Scientist: The surface this binder covers on KhpA, an RNA-binding protein from Chloroflexota, runs from a helix through an acidic loop onto neighbouring strands. The binder is an antibody Fv.

The target is: MERIQEFVEYIVKSLVSDHEHVLINVSEEHNTVRVNVNVAQEDIGRVIGRKGRTVNSIRSLLRVLGAESGMRVELDIE

The starting design is: VH: QVQLQQSDAELVKPGASVKISCKASGYNFTRYYIHWVKQKPEQGLEWIGYITMSSGRAKYNEKFKGKATLTADKSSSTAYMQLNSLTSEDSAVYFCKMYPPQYWGQGTTLTVSS VL: DIVMTQSQKFMSTSLGNRVSVTCKASQNVFSSLAWFQQKPGQSPKTLIYSAKKRKSGVPDRFTGSGSGTDFTLTINNVQSEDLAEYFCQQGFSPPETFGGGTKLEIK

Backbone model:
Amino acid sequence: MERIQEFVEYIVKSLVSDHEHVLINVSEEHNTVRVNVNVAQEDIGRVIGRKGRTVNSIRSLLRVLGAESGMRVELDIE
Amino acid sequence: QVQLQQSDAELVKPGASVKISCKASGYNFTRYYIHWVKQKPEQGLEWIGYITMSSGRAKYNEKFKGKATLTADKSSSTAYMQLNSLTSEDSAVYFCKMYPPQYWGQGTTLTVSS
Amino acid sequence: DIVMTQSQKFMSTSLGNRVSVTCKASQNVFSSLAWFQQKPGQSPKTLIYSAKKRKSGVPDRFTGSGSGTDFTLTINNVQSEDLAEYFCQQGFSPPETFGGGTKLEIK
């Protein structure tokens, strides 16, 4: 769980212009790790990327990280 | 207006533990971090770590692992830092800082004296 | 650890002048850089966040610039209340390290 938050935090902080409004909240229930990412409105597009390619790449890497711990990882951008 | 109120100054003996509190008021959201910072005049500012108030999860500067323990009481909007096995090197002013948005507590002076 | 270097430990100036406080990171911190003001016996006060964004209530004579590794806090039209120490801090990668500080003296 710490590795997942560190990974998402690093990537999101690298993509946004308004660092002040970045908040990463990670929770676990059953075998699912839920990662909730808040960013400033102007930064949502940077995190999602063209046709969702950036956020889906992040999800793909999170899937690998979760699988090594037997956990499903879900990512929400708000 | 958002305010972070820290607990009063402490004078303690070496080897003891202390628990410093940081209470947030005037802010209705629970999604923020509380960061802790140590300040000694000759060493400047050192980042100790943060706690995520909504989850209670903490991240530590490796230098302070084993020295500091961060906890949170979400229902009272209060974060705590416990410092263990105190020595004179732990004498400092300790600040809490909310993020986001950024607000600083007033500081808590810890004096470790035999 | 990312080392934050403020090469100017002390600066002296006169009222109305313009001063620049510099901060250099040992590796890329993007725009994850904040500037704080601290007066003797007080807690720090946030002036600038995200390298260039001024916090609400901070006079517009304080401006931040830079990105990546090189950052500057500029104080235009220095006032007597600007007598303080100024610190930078990177928020990109834990530990979220501080610069050593720059003390501004007003003649």

Colleague: All structures here, and all gains or losses in binding, are computed rather than measured. H: and L: mark the binder's heavy and light chains, numbered sequentially along each. Residues without a prefix, such as histidine H19, are the target's.

Scientist: The first trial pairs H:Y99→Q in CDR-H3 with L:S32→A in CDR-L1. Tell me whether it gains or loses affinity.

Colleague: It gains a great deal of predicted affinity and becomes the running best. The tyrosine hydrogen-bonded to the H19 backbone and lay against E20. Glutamine bonds to the E20 backbone instead, and H:Q102 adds a bond to E20. Alanine gives up serine's hydrogen bond to H19 but still rests against it. Smaller residues may fit this loop better, though neither substitution can be credited alone.

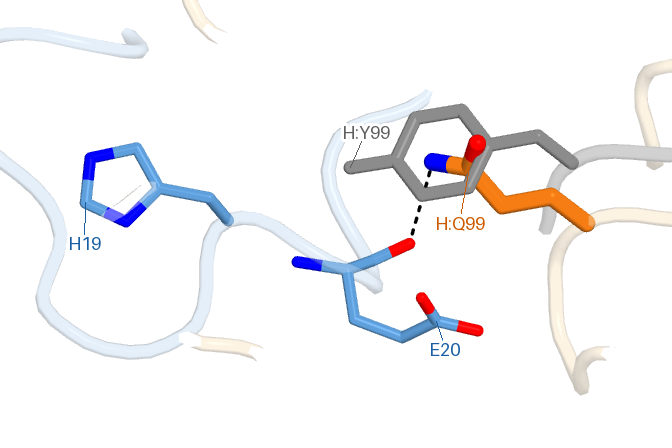
H:Y99→Q beside H19 and E20, with the old side chain gray, the new one orange and target residues blue. Here and below, any dashes link polar atoms that lie close in one sampled model; a bond that most other predictions lack is treated as absent in the text.

Scientist: Could H:Y50→E in CDR-H2, with L:F92→Y in CDR-L3, boost binding?

Colleague: No, predicted binding falls sharply. H:Y50 only grazed Q5 and E9, while L:F92 sat against Y10 and K13 on the helix. The variant has no reliable placement, so its contacts can't explain the loss or single out either substitution.

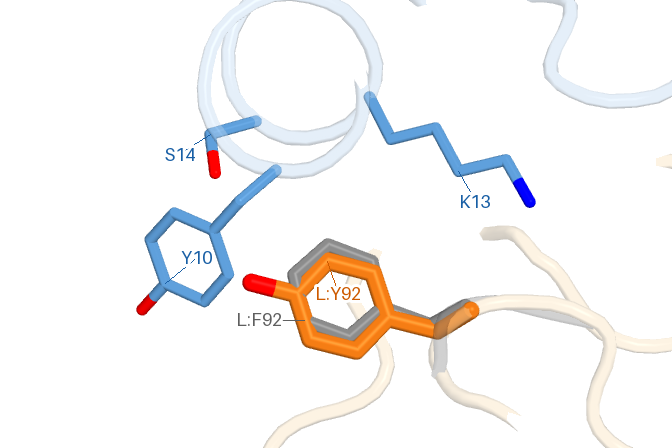
L:F92→Y near Y10, K13 and S14, overlaid on the earlier pose.

Scientist: Is binding preserved with L:K53→H in CDR-L2?

Colleague: No, it's predicted to be greatly reduced. The lysine formed salt bridges with D18 and E42, and the variant can't be positioned with confidence. Histidine is shorter and mostly neutral, so it probably serves that acidic patch poorly.

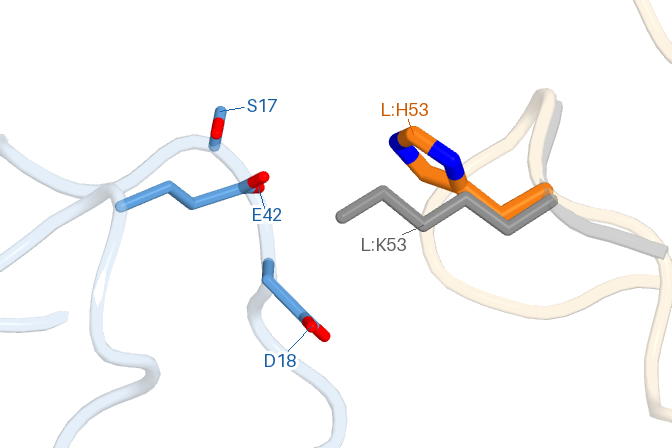
L:K53→H near S17, D18 and E42, overlaid on the earlier pose.

Scientist: Is binding lower or higher after L:S31→G in CDR-L1 and L:S50→K in CDR-L2?

Colleague: Much lower, as modelled. Position L:31 hardly meets the target either way, but L:S50 hydrogen-bonded to D18 and the backbone of H19 and E20. Lysine trades those bonds for a salt bridge to E42. The binder shifts, parting L:K53 from D18 and L:F30 from S14. Lysine may be too long here, though the glycine could also contribute.

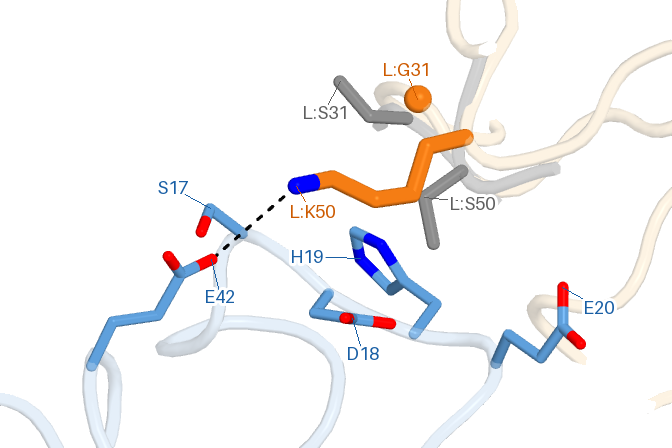
L:S50→K and L:S31→G, with S17, D18, H19, E20 and E42.

Scientist: Tell me whether L:F92→K alone gains or loses affinity.

Colleague: It loses predicted affinity. Lysine stays against K13 and hydrogen-bonds to S14, but leaves Y10. A new salt bridge between L:E96 and K13 apparently doesn't make up for the missing aromatic contact.

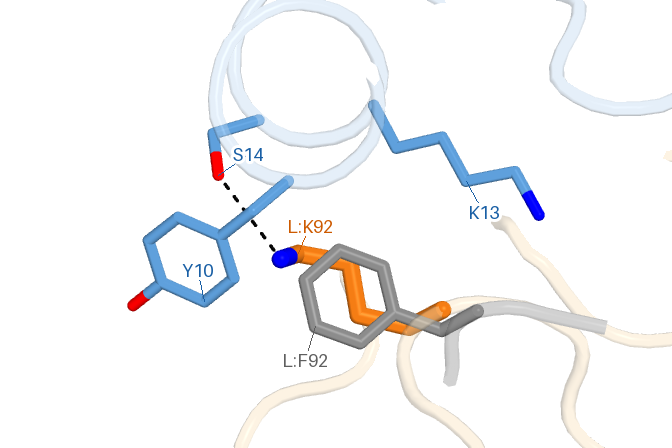
L:F92→K beside Y10, K13 and S14.

Scientist: Could the opposite charge, L:F92→E, boost binding?

Colleague: No, it's expected to reduce binding severely. Glutamate also leaves Y10, bonding to H19 and, through its backbone, to K13. Farther away, H:K59 loses its salt bridge to E6 and H:Q99 its bond to E20. Both charges fare poorly, suggesting this spot prefers a nonpolar ring.

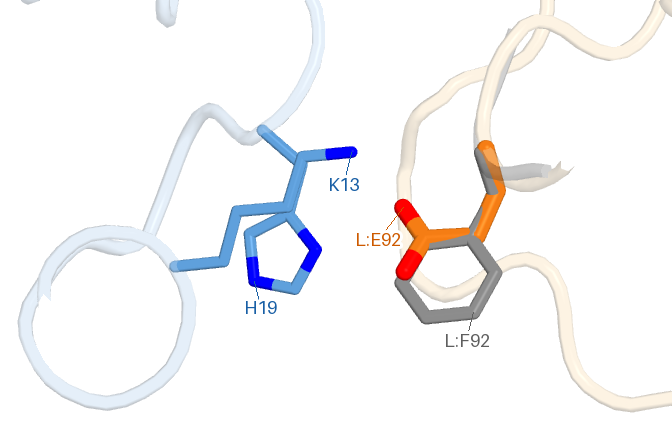
L:F92→E with K13 and H19, the old binder overlaid on the new pose.

Scientist: Is binding preserved with H:P101→G in CDR-H3?

Colleague: Preserved and improved in the prediction, making this the running best. Proline merely brushed E20, whereas glycine hydrogen-bonds to it through the backbone. H:Q99 also reaches the V22 backbone and H:P100 settles against L23, although H:S54 lets go of N25. Glycine has the backbone NH that proline lacks, and its flexibility probably helps the loop fit.

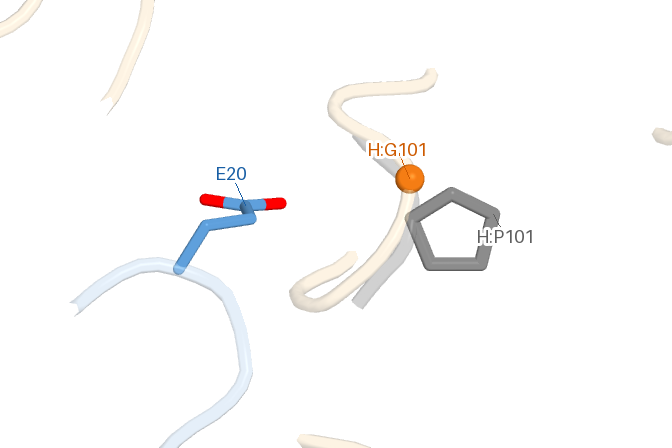
H:P101→G beside E20.

Scientist: Is binding lower or higher after H:Y33→F in CDR-H1?

Colleague: Far lower, by prediction. Both rings lie against L23, but only tyrosine can hydrogen-bond to the backbone of I24. Since the hydroxyl is the sole difference, that bond likely anchors the binder to the strand.

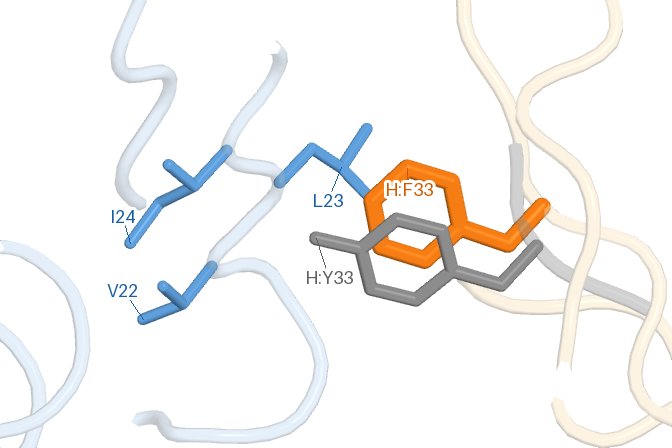
H:Y33→F beside V22, L23 and I24.

Scientist: Tell me whether H:Q102→H in CDR-H3 gains or loses affinity.

Colleague: It loses computed affinity. Histidine still touches E20 and hydrogen-bonds to it, but the bond from the binder's backbone disappears. L:S50 also loses its bond to the E20 backbone. The stiffer ring may disturb how both chains hold this loop.

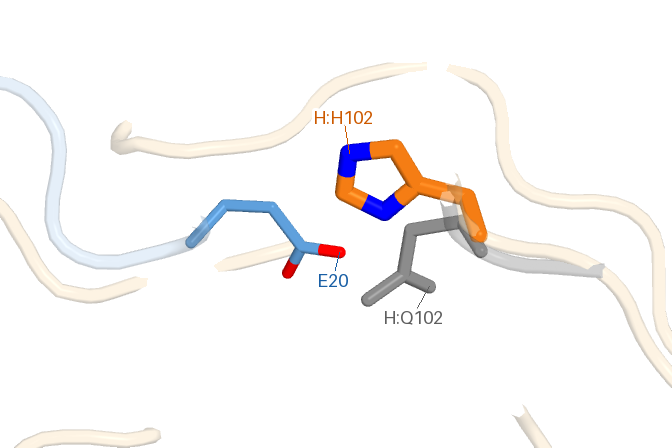
H:Q102→H beside E20.

Scientist: Could H:S54→D in CDR-H2, together with L:S50→N, boost binding?

Colleague: No, predicted binding stays about level, so neither is kept. Aspartate hydrogen-bonds to N25, which serine scarcely reached, and asparagine retains the bonds of L:S50 to the acidic loop. However, L:K53 loses its bridge to E42 and H:Q102 its backbone bond to E20. Gains and losses may cancel.

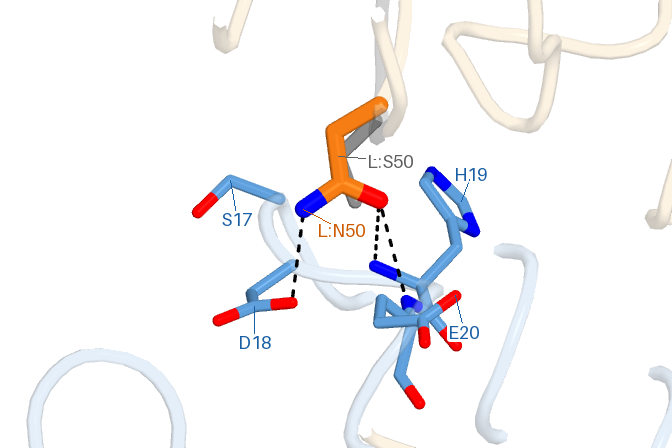
L:S50→N beside S17, D18, H19 and E20.

Scientist: Is binding preserved with H:G101→S and L:F92→L?

Colleague: No, it's reduced in the prediction. Serine lacks glycine's backbone bond to E20, and H:Q102 and L:S50 each lose a bond there too. Leucine keeps phenylalanine's contact with Y10 but misses K13. Either substitution could be responsible.

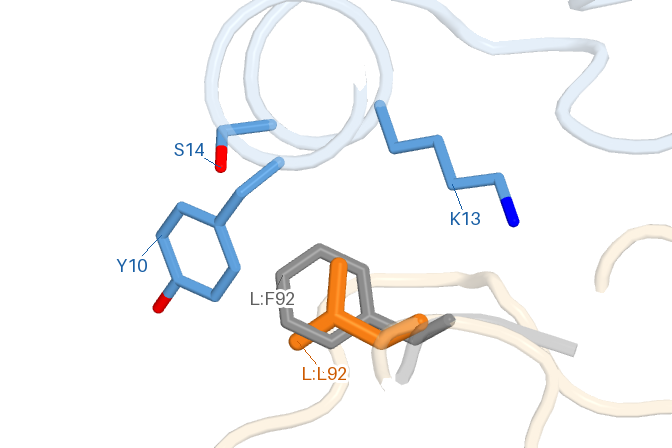
L:F92→L beside Y10, K13 and S14.

Scientist: Is binding lower or higher after H:R57→Y in CDR-H2?

Colleague: Neither; it's predicted to be essentially the same, and the running best stands. Arginine leaned on M1, while tyrosine lies against E2 and Q5. H:K59 loses its bridge to E2, but H:S54 regains N25. This edge seems to accept either long side chain.

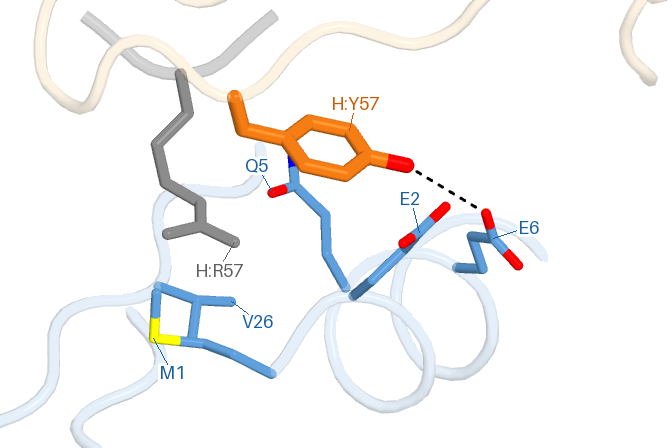
H:R57→Y with M1, E2, Q5, E6 and V26.

Scientist: Tell me whether H:F29→D in CDR-H1 gains or loses affinity.

Colleague: Neither; predicted affinity is about unchanged, and it isn't kept. Neither residue makes lasting contact with the target, and a restored bond from H:S54 to N25 brings no evident benefit. This phenylalanine often supports an antibody's own loop, so level binding needn't mean equal stability.

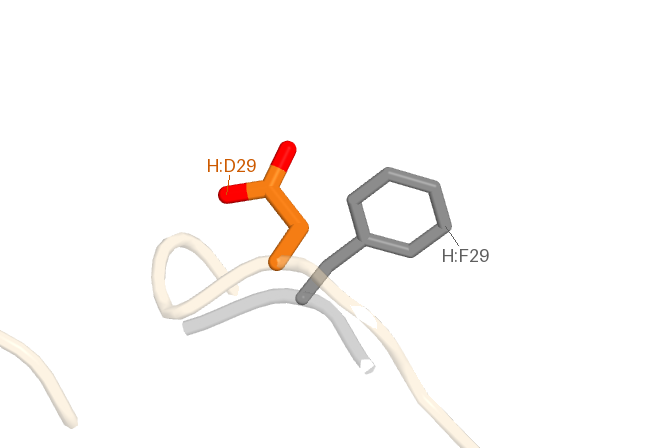
H:F29→D, with no target residue close enough to draw.

Scientist: Could L:E96→Y in CDR-L3 boost binding?

Colleague: No, it's expected to stay level, so glutamate remains. Tyrosine hydrogen-bonds to E9 and K13, where glutamate only skimmed K13. The contacts don't explain why that brings no gain.

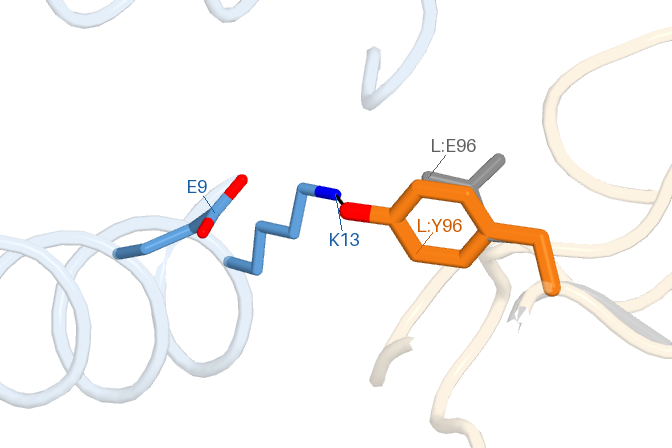
L:E96→Y beside E9 and K13.

Scientist: Is binding preserved with H:R31→K in CDR-H1?

Colleague: Yes, essentially preserved in the prediction, though it isn't carried forward. Lysine keeps arginine's hydrogen bond to N38 and salt bridge to E78, and adds a bond to N36. Either positive side chain seems to serve.

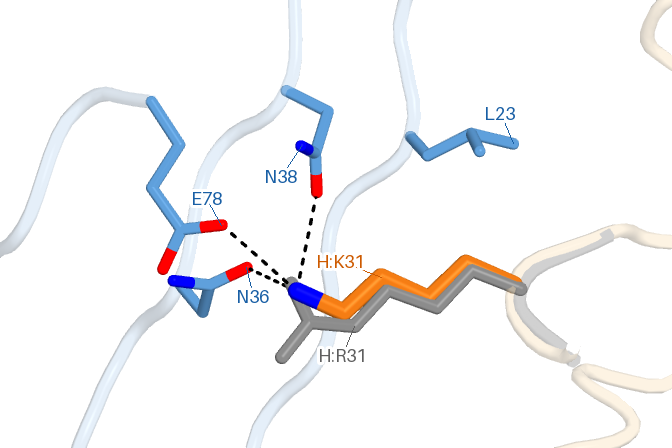
H:R31→K with L23, N36, N38 and E78.

Scientist: Which design is best overall?

Colleague: The one carrying H:Y99→Q, L:S32→A and H:P101→G. Its interface is modelled with confidence, and it's predicted to bind far better than the start.

Its sequence is: VH: QVQLQQSDAELVKPGASVKISCKASGYNFTRYYIHWVKQKPEQGLEWIGYITMSSGRAKYNEKFKGKATLTADKSSSTAYMQLNSLTSEDSAVYFCKMQPGQYWGQGTTLTVSS VL: DIVMTQSQKFMSTSLGNRVSVTCKASQNVFSALAWFQQKPGQSPKTLIYSAKKRKSGVPDRFTGSGSGTDFTLTINNVQSEDLAEYFCQQGFSPPETFGGGTKLEIK

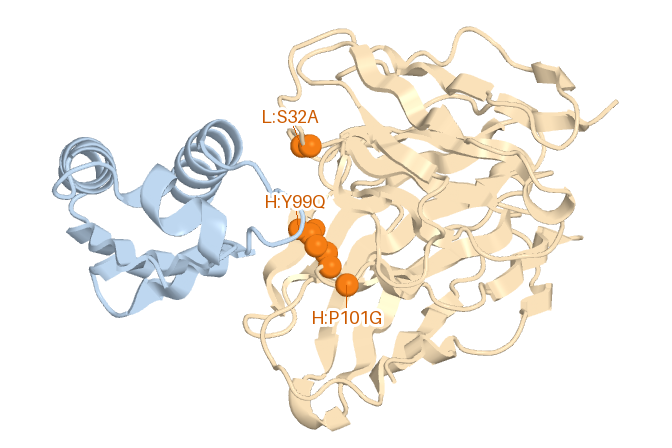
The final complex, with the target pale blue, the binder pale orange and the changed side chains as orange spheres.

Scientist: So what does this target want from a binder?

Colleague: The predictions favor a close, hydrogen-bonded fit around the loop from D18 to V22. That means glutamine at H:99 and H:102 and glycine at H:101 around E20, alanine at L:32 against H19, and a compact polar residue at L:50. The evidence for H:99, L:32 and L:50 comes only from paired substitutions.

Around that centre, they favor lysine at L:53 for D18 and E42, phenylalanine at L:92 against Y10 and K13, and tyrosine at H:33 to cover L23 and bond to the I24 backbone. Positive residues at H:31 and H:59 complement E78, E2 and E6, although H:59 was never varied. H:57 and L:96 appear more tolerant.

They argue against charging L:92, removing the H:33 hydroxyl, or placing histidine at L:53 or H:102. Extra hydrogen bonds at the margins bring little predicted benefit, so avoid adding them at the expense of the hold on the acidic loop.